The target is the transcriptional regulator MraZ from Lentisphaerota.

Target sequence: MLAFCGIDRCLLDANGRLKFSPRVLEDFARCGSEVVLHCLPEGAIAVYPEEFYRQMRSAEPNPAEKVSQSMLYRSSLRRFGAWSRSEKISAQGRITIPQEYREQAGLKNGAVVVVGVEVGVEIWDRERWMEEQRTGMEHAREKGEREMASDLMVQEQKN

Starting minibinder: MTPEEKMVELLESYGGKAKTDKEAAKLMFEFADILQDAIKKLSPEKARNPIFNWRLKQLADDVFALFADNLLSKSIIKELAKELKDIIES

A model of the two together, with the target as the first chain:
């Protein structure tokens, strides 16, 4: 059974609080009570179980050598350092997203979606989520048309 | 072509700067296709490995962030290509 799946329509209140659905809360309960909020560069908030996050971060290559030699790695470290924060899901099943995190991720008060991504959830502004999905469907259609055209060209060459 | 070579070709084709959010999303869908094709050639054990998937996700986020900020220089693209190769071969 996959953890953290599905999509919930939720409301982000004026104080940056959001109540998770019972199923999402059940998934977090199996992973521990604390989470990490991370601003995704495309404009969303990832919410990871803290234990998973720590495990993944500790498995990365030795940073001392990379810090001195890699601009990519230094840029990545700054992005994580600036935009990752431990938080706790309240007894009422709520999480508070700090204001600067909401601003960085483009989250406005009101309609949001909470999307299960197997290792945690992502919180998206609802309108931006819908646009992302439309762009993805357009991409899939265009790719299918390219593949169909290519298949027809191969068939004609064989004739 | 190798996945890292496909990635270099893709990133260079965009000229280093997103003009709109939709252009940035299209780049990332094309990049996701490259990654999915590469993953299909791996053993199921590696394709399901959480460290492998985390590293790929972090690479994709780095690409997005650098593209959105107009920071995809030739040297950065070479670093990204090396990282993708390292992840796939790890």
């Amino acid at each position: 059974m996959l953890a953290f799946c599905g999509i919930d329509r939720c409301l982000l209140d004026a104080n940056g609080r959001l109540k998770f659905s019972p199923r999402v809360l059940e998934d977090f309960a199996r992973c521990g009570s604390e989470v990490v909020l991370h601003c995704l560069p495309e404009g969303a908030i990832a919410v990871y179980p803290e234990e998973f996050y720590r495990q993944m971060r500790s498995a990365e290559p030795n940073p001392a050598e990379k810090v001195s030699q890699s601009m990519l790695y230094r840029s990545s470290l700054r992005r994580f350092g600036a935009w990752s924060r431990s938080e706790k899901i309240s007894a009422q099943g709520r999480i508070t997203i700090p204001q600067e995190y909401r601003e960085q991720a483009g989250l406005k008060n009101g309609a949001v979606v909470v999307v299960g991504v197997e290792v945690g959830v992502e919180i998206w502004d609802r309108e931006r989520w819908m646009e992302e999905q439309r762009t993805g469907m357009e991409h899939a259609r265009e790719k299918g048309e390219r593949e169909m055209a290519s298949d027809l060209m191969v068939q004609e060459q064989k004739n | 072509m190798t996945p890292e070579e496909k990635m270099v070709e893709l990133l260079e084709s965009y000229g280093g700067k997103a003009k709109t959010d939709k252009e940035a999303a299209k780049l990332m869908f094309e990049f996701a296709d490259i990654l999915q094709d590469a993953i299909k050639k791996l053993s199921p054990e590696k394709a399901r490995n959480p460290i492998f998937n985390w590293r790929l996700k972090q690479l994709a986020d780095d690409v997005f962030a650098l593209f959105a900020d107009n920071l995809l220089s030739k040297s950065i693209i070479k670093e990204l290509a090396k990282e993708l190769k390292d992840i796939i071969e790890s």

Every structure and every effect on binding described here is a computer prediction, not a measurement.

How is binding affected by D61A and I76K together?

Result: Very negatively, by prediction. In binder helix 4, Ala61 keeps Asp61's packing on the target's Pro41 and removes a negative charge near its Glu42. In helix 5, Lys76 largely gives up Ile76's hydrophobic contact with target Met71. That loss may matter, but the swaps cannot be judged separately. The starting design remains the incumbent.

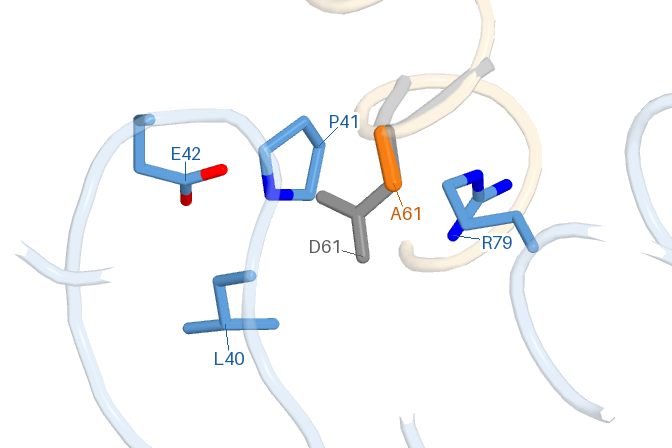
D61A near target Leu40, Pro41, Glu42 and Arg79, with the old side chain gray, the new one orange and target residues blue. Here and below, any dashes link polar atoms that lie close in one sampled model; the text counts only contacts that most of the models share.

Does the D61I, L66H design represent an improvement in binding?

Result: No, a predicted regression. Ile61 adds packing on target Leu40 and removes the like-charge pairing, while His66, also in helix 4, only grazes target Leu72, much as Leu66 did. These contacts do not explain the decline.

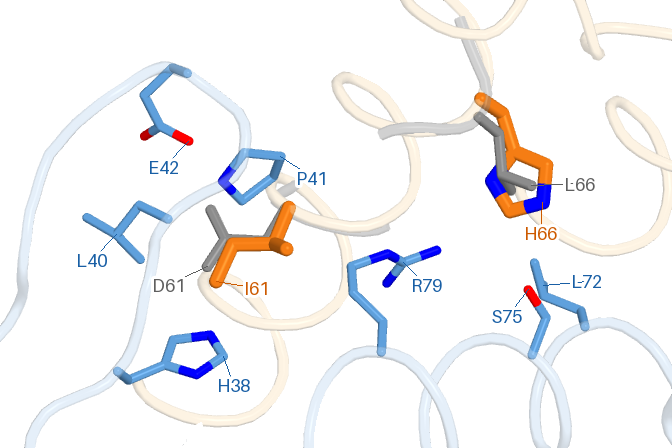
D61I and L66H with target Leu40, Pro41, Glu42, Leu72 and Ser75.

Is binding preserved in the D61E design?

Result: Preserved and improved, as modelled. Glu61 still packs on target Pro41, but now hydrogen-bonds to His38, packs on Phe80 and forms a salt bridge with Arg79. One extra methylene apparently carries the carboxylate away from the target's Glu42 to partners that suit it. This design becomes the incumbent.

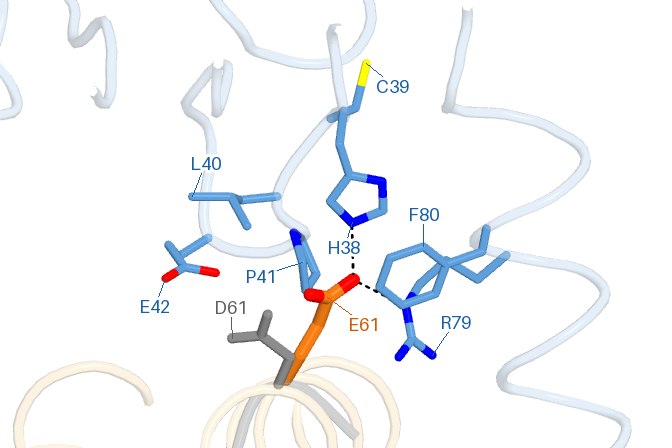
D61E among target His38, Pro41, Glu42, Arg79 and Phe80.

Could you tell me whether E61S improves affinity?

Result: No, predicted affinity drops. Ser61 keeps the contact with target Pro41 and hydrogen-bonds to Glu42, but loses His38, Arg79 and Phe80. A short, neutral side chain seems a poor substitute for glutamate's reach and charge.

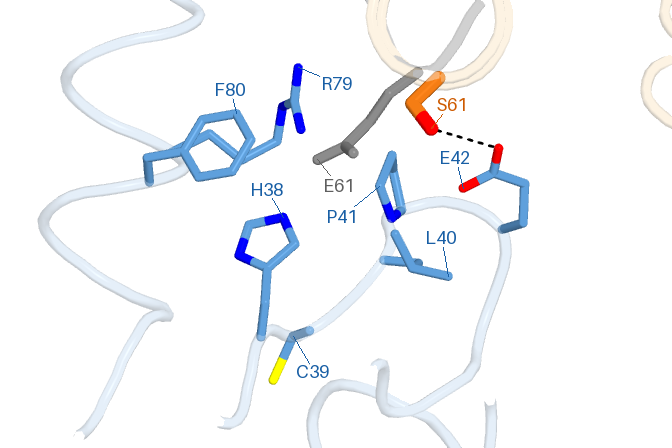
E61S with target His38, Pro41, Glu42, Arg79 and Phe80.

What does E79N do to binding?

Result: It weakens it in the model. The binder's Glu79, in helix 5, hydrogen-bonds to target Ser70 and packs on Leu72. Asn79 loses the bond and only brushes the leucine, probably because it is shorter and uncharged.

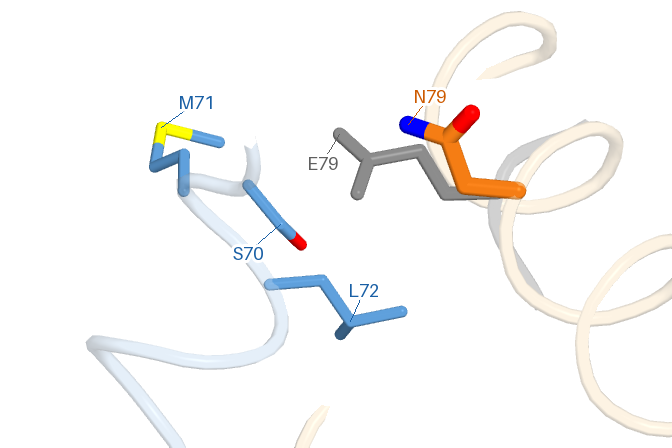
E79N beside target Ser70, Met71 and Leu72.

Do E61D and E79Y together represent an improvement?

Result: No, a large computed regression. Asp61 again sits near the target's like-charged Glu42, forfeiting His38, Arg79 and Phe80. Tyr79 packs on target Leu72 but makes no bond to Ser70. Both positions lose polar partners, so both plausibly contribute.

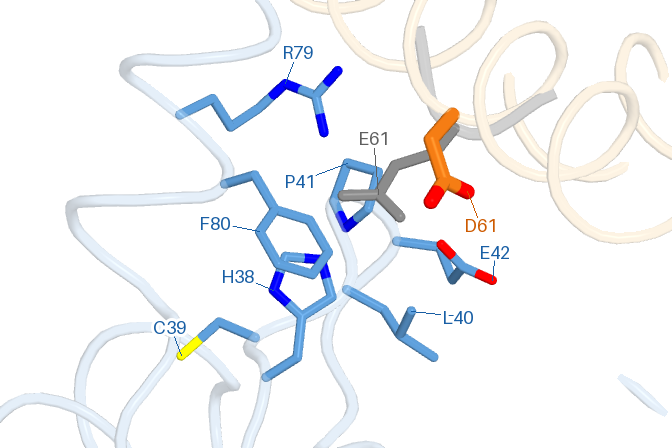
E61D with target His38, Pro41, Glu42, Arg79 and Phe80.

Is binding preserved with F29H and I51Y?

Result: No, it is predicted to be greatly reduced. In binder helix 2, Phe29 lies against target Thr135, Gly136 and His139; His29 loses the glycine contact but hydrogen-bonds to the threonine. In helix 4, Tyr51 packs on target Met56 and Ala59, as Ile51 did. The binder shifts on the target, however, and its Lys22 loses a salt bridge to Glu138. This design alone cannot show which swap is responsible.

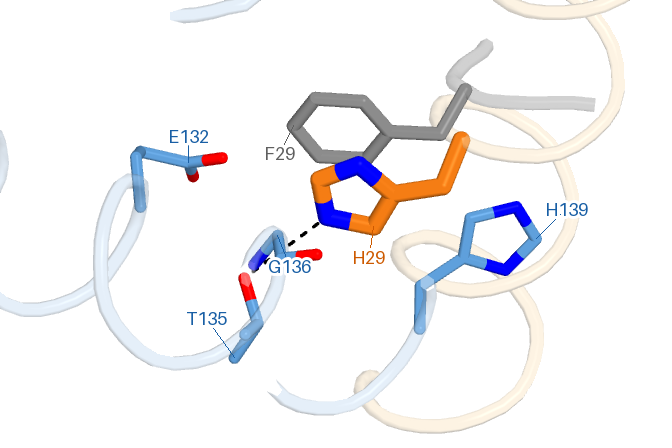
F29H against target Glu132, Thr135, Gly136 and His139.

Would you say that W54Y improves affinity?

Result: No, modelled affinity drops sharply. Trp54, in binder helix 4, nestles among target Tyr48, Phe52, Tyr53, Met56 and Arg57, whereas Tyr54 holds only Met56. A single ring evidently cannot cover this largely aromatic patch as the broad indole does.

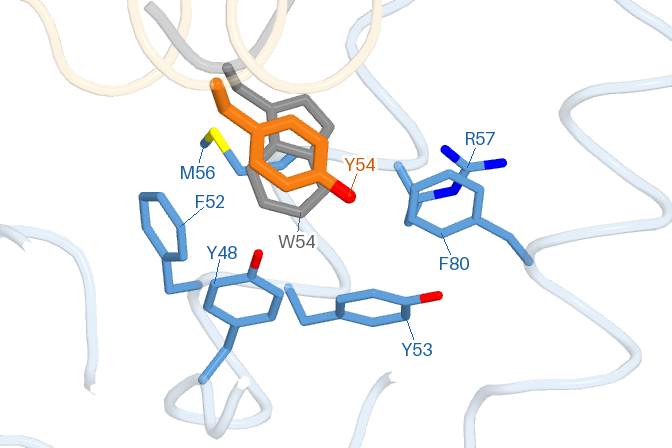
W54Y among target Tyr48, Phe52, Tyr53, Met56 and Arg57.

How is binding affected by I51L with E79L?

Result: Negatively, according to the prediction. Leu51 keeps isoleucine's contacts with target Met56 and Ala59. Leu79 still packs on target Leu72, but its hydrocarbon side chain cannot hydrogen-bond to Ser70. That makes position 79 the likelier cause, though the pair does not prove it.

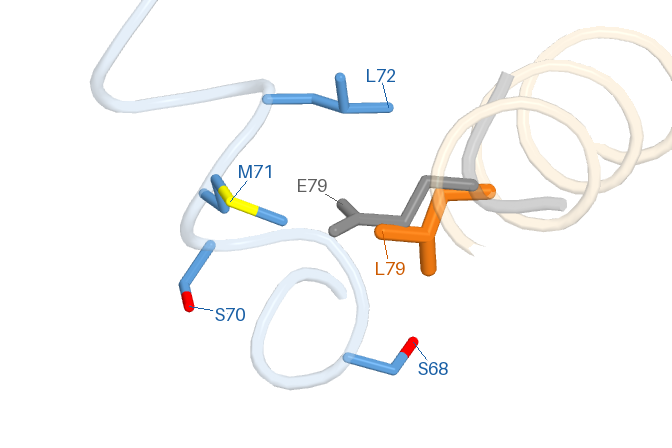
E79L near target Ser68, Ser70, Met71 and Leu72.

Is the W54Y, A68M design an improvement?

Result: No, a steep predicted regression. Tyr54 touches target Met56 and Arg57 but again loses Tyr48, Phe52 and Tyr53. Position 68, in helix 4, has no lasting target contact as alanine or methionine. Since W54Y alone is similarly costly, losing the tryptophan is probably explanation enough.

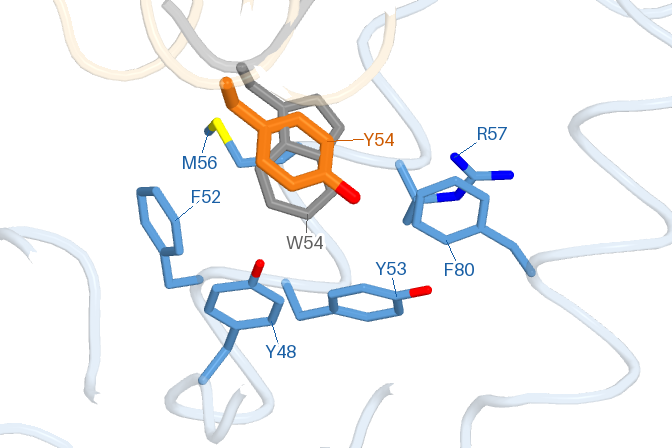
W54Y with target Tyr48, Phe52, Tyr53, Met56 and Arg57.

Does binding survive D62Y and E79F?

Result: It is much reduced in the computation. Asp62, in helix 4, packs on target Leu72 and forms a salt bridge with the target's Arg79. Tyr62 trades these for a hydrogen bond to the Leu72 backbone and packing on Ser76. The binder's Glu61 also loses its bridge to that arginine, while Phe79 keeps target Leu72 but loses Ser70. The new aromatic contacts seem not to repay the lost charged ones.

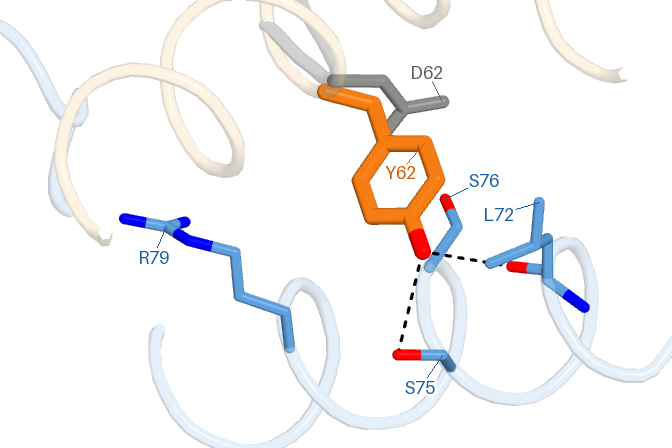
D62Y beside target Leu72, Ser75, Ser76 and Arg79.

I'd be obliged to know whether P50K improves affinity.

Result: No, predicted affinity is steady. Pro50, in helix 4, rests on target Met56, which Lys50 hardly reaches. That contact comes and goes between designs and appears to count for little. The incumbent keeps its proline.

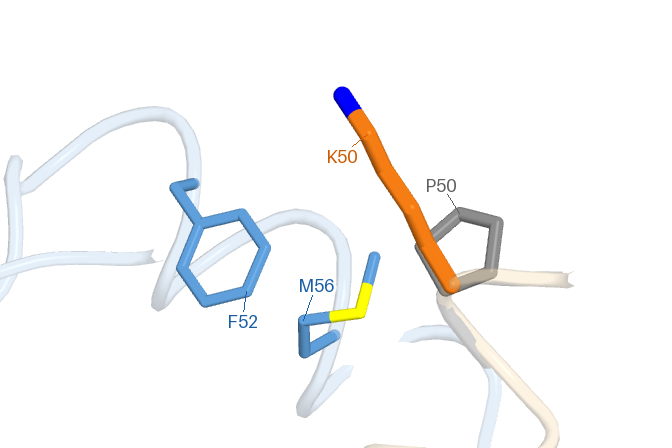
P50K near target Phe52 and Met56.

How does A25Q affect binding?

Result: It doesn't, really, in the model. Gln25, in helix 2, keeps alanine's packing on target Thr135 and adds a hydrogen bond to Glu132. Meanwhile the binder's Lys22 loses its salt bridge to target Glu138, so gains and losses may cancel. The swap is not kept.

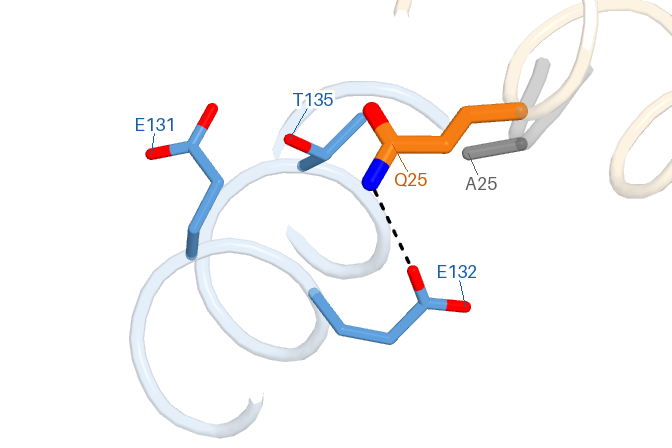
A25Q with target Glu131, Glu132 and Thr135.

Does E79L alone represent an improvement?

Result: No, a modelled regression. Leu79 retains target Leu72 and loses the hydrogen bond to Ser70, as every replacement for the binder's Glu79 has, which suggests that the bond matters. This swap could account for the decline seen when it accompanied I51L.

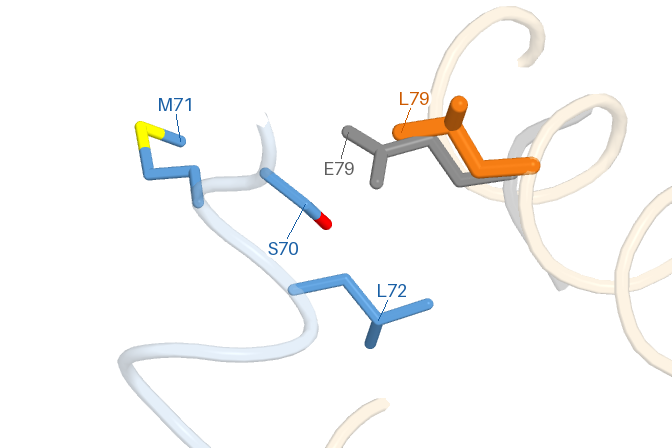
E79L beside target Ser70, Met71 and Leu72.

Is binding preserved in the E61V design?

Result: No, the prediction is a severe reduction. Val61 keeps only target Pro41, surrendering His38, Arg79 and Phe80. It fares worse than serine, perhaps because it offers no hydrogen bond among polar neighbours and its branched shape suits a helix poorly.

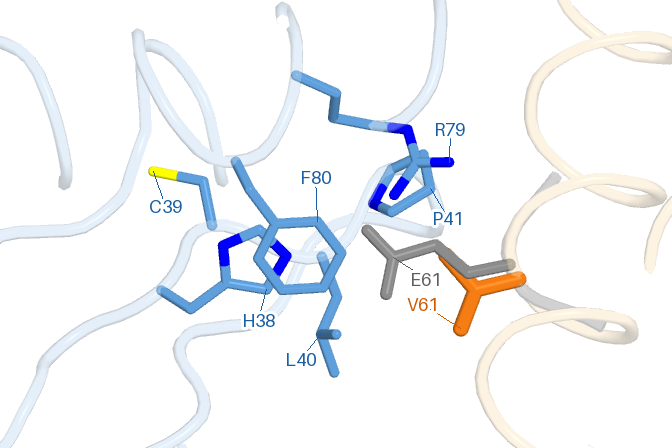
E61V among target His38, Pro41, Arg79 and Phe80.

Can you tell me whether F29H by itself improves affinity?

Result: No, computed affinity holds steady. His29 covers target Thr135, Gly136 and His139 as phenylalanine does, adding a hydrogen bond to Thr135, although the binder's Lys22 loses its bridge to Glu138. Either flat ring seems to serve, so the earlier large loss points to I51Y or to the combination. The incumbent keeps Phe29.

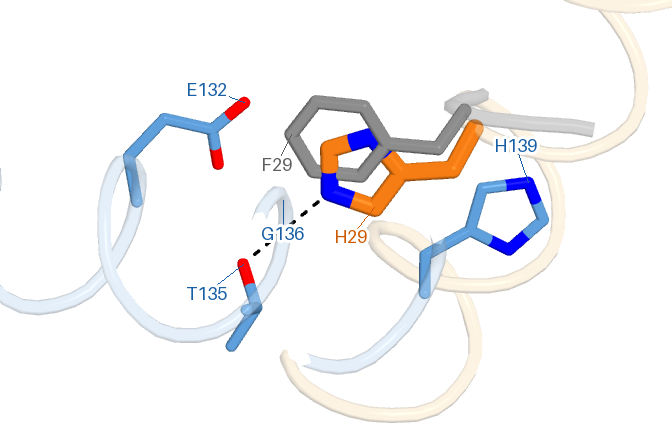
F29H with target Glu132, Thr135, Gly136 and His139.

How is binding affected by A25Y and Q58F?

Result: Positively, by prediction. Where Ala25 touches only target Thr135, Tyr25 also packs on Glu42, Glu131 and Glu132 and hydrogen-bonds to the Glu42 backbone. In helix 4, Phe58 extends Gln58's contact with target Phe80 to Tyr53, Met56 and Arg57, part of the patch that binder Trp54 occupies. Both rings plausibly fill unused space, though neither is tested alone. Both swaps join the incumbent.

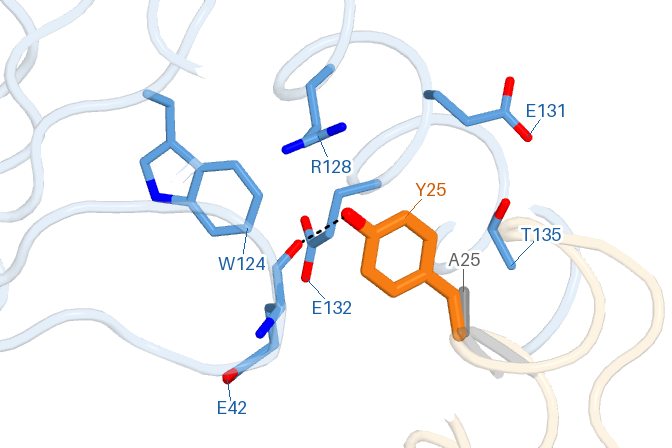
A25Y among target Glu42, Glu131, Glu132 and Thr135.

The best design overall carries A25Y, Q58F and D61E. It is predicted to bind far better than the starting design, with a confidently modelled interface.

Final minibinder: MTPEEKMVELLESYGGKAKTDKEAYKLMFEFADILQDAIKKLSPEKARNPIFNWRLKFLAEDVFALFADNLLSKSIIKELAKELKDIIES

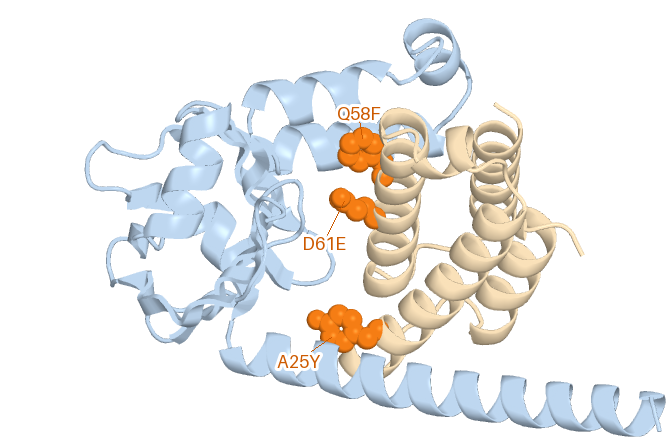
The final complex, with the target pale blue, the binder pale orange and the side chains that differ from the start as orange spheres.

For this target, the predictions favor a broad aromatic contact flanked by well-placed acids. Binder Trp54 covers the target's patch around Tyr48, Phe52, Tyr53 and Met56, with Phe58 alongside. Position 61 wants glutamate, long enough to reach target His38 and Arg79, and binder Asp62 pairs with the same arginine. Binder position 79 also favors glutamate, which bonds to target Ser70 while packing on Leu72. Against the target helix bearing Thr135 and His139, position 29 accepts phenylalanine or histidine, and position 25 accommodates tyrosine, a gain seen only together with Phe58.

The predictions argue against shrinking Trp54 to tyrosine, and against replacing Glu61 or Glu79 with shorter or uncharged side chains. Tyrosine at 51 or 62 and lysine at 76 are suspect, though each appears only with another swap. An added hydrogen bond is not in itself a gain: the favored swaps keep the main existing contacts while reaching new ones.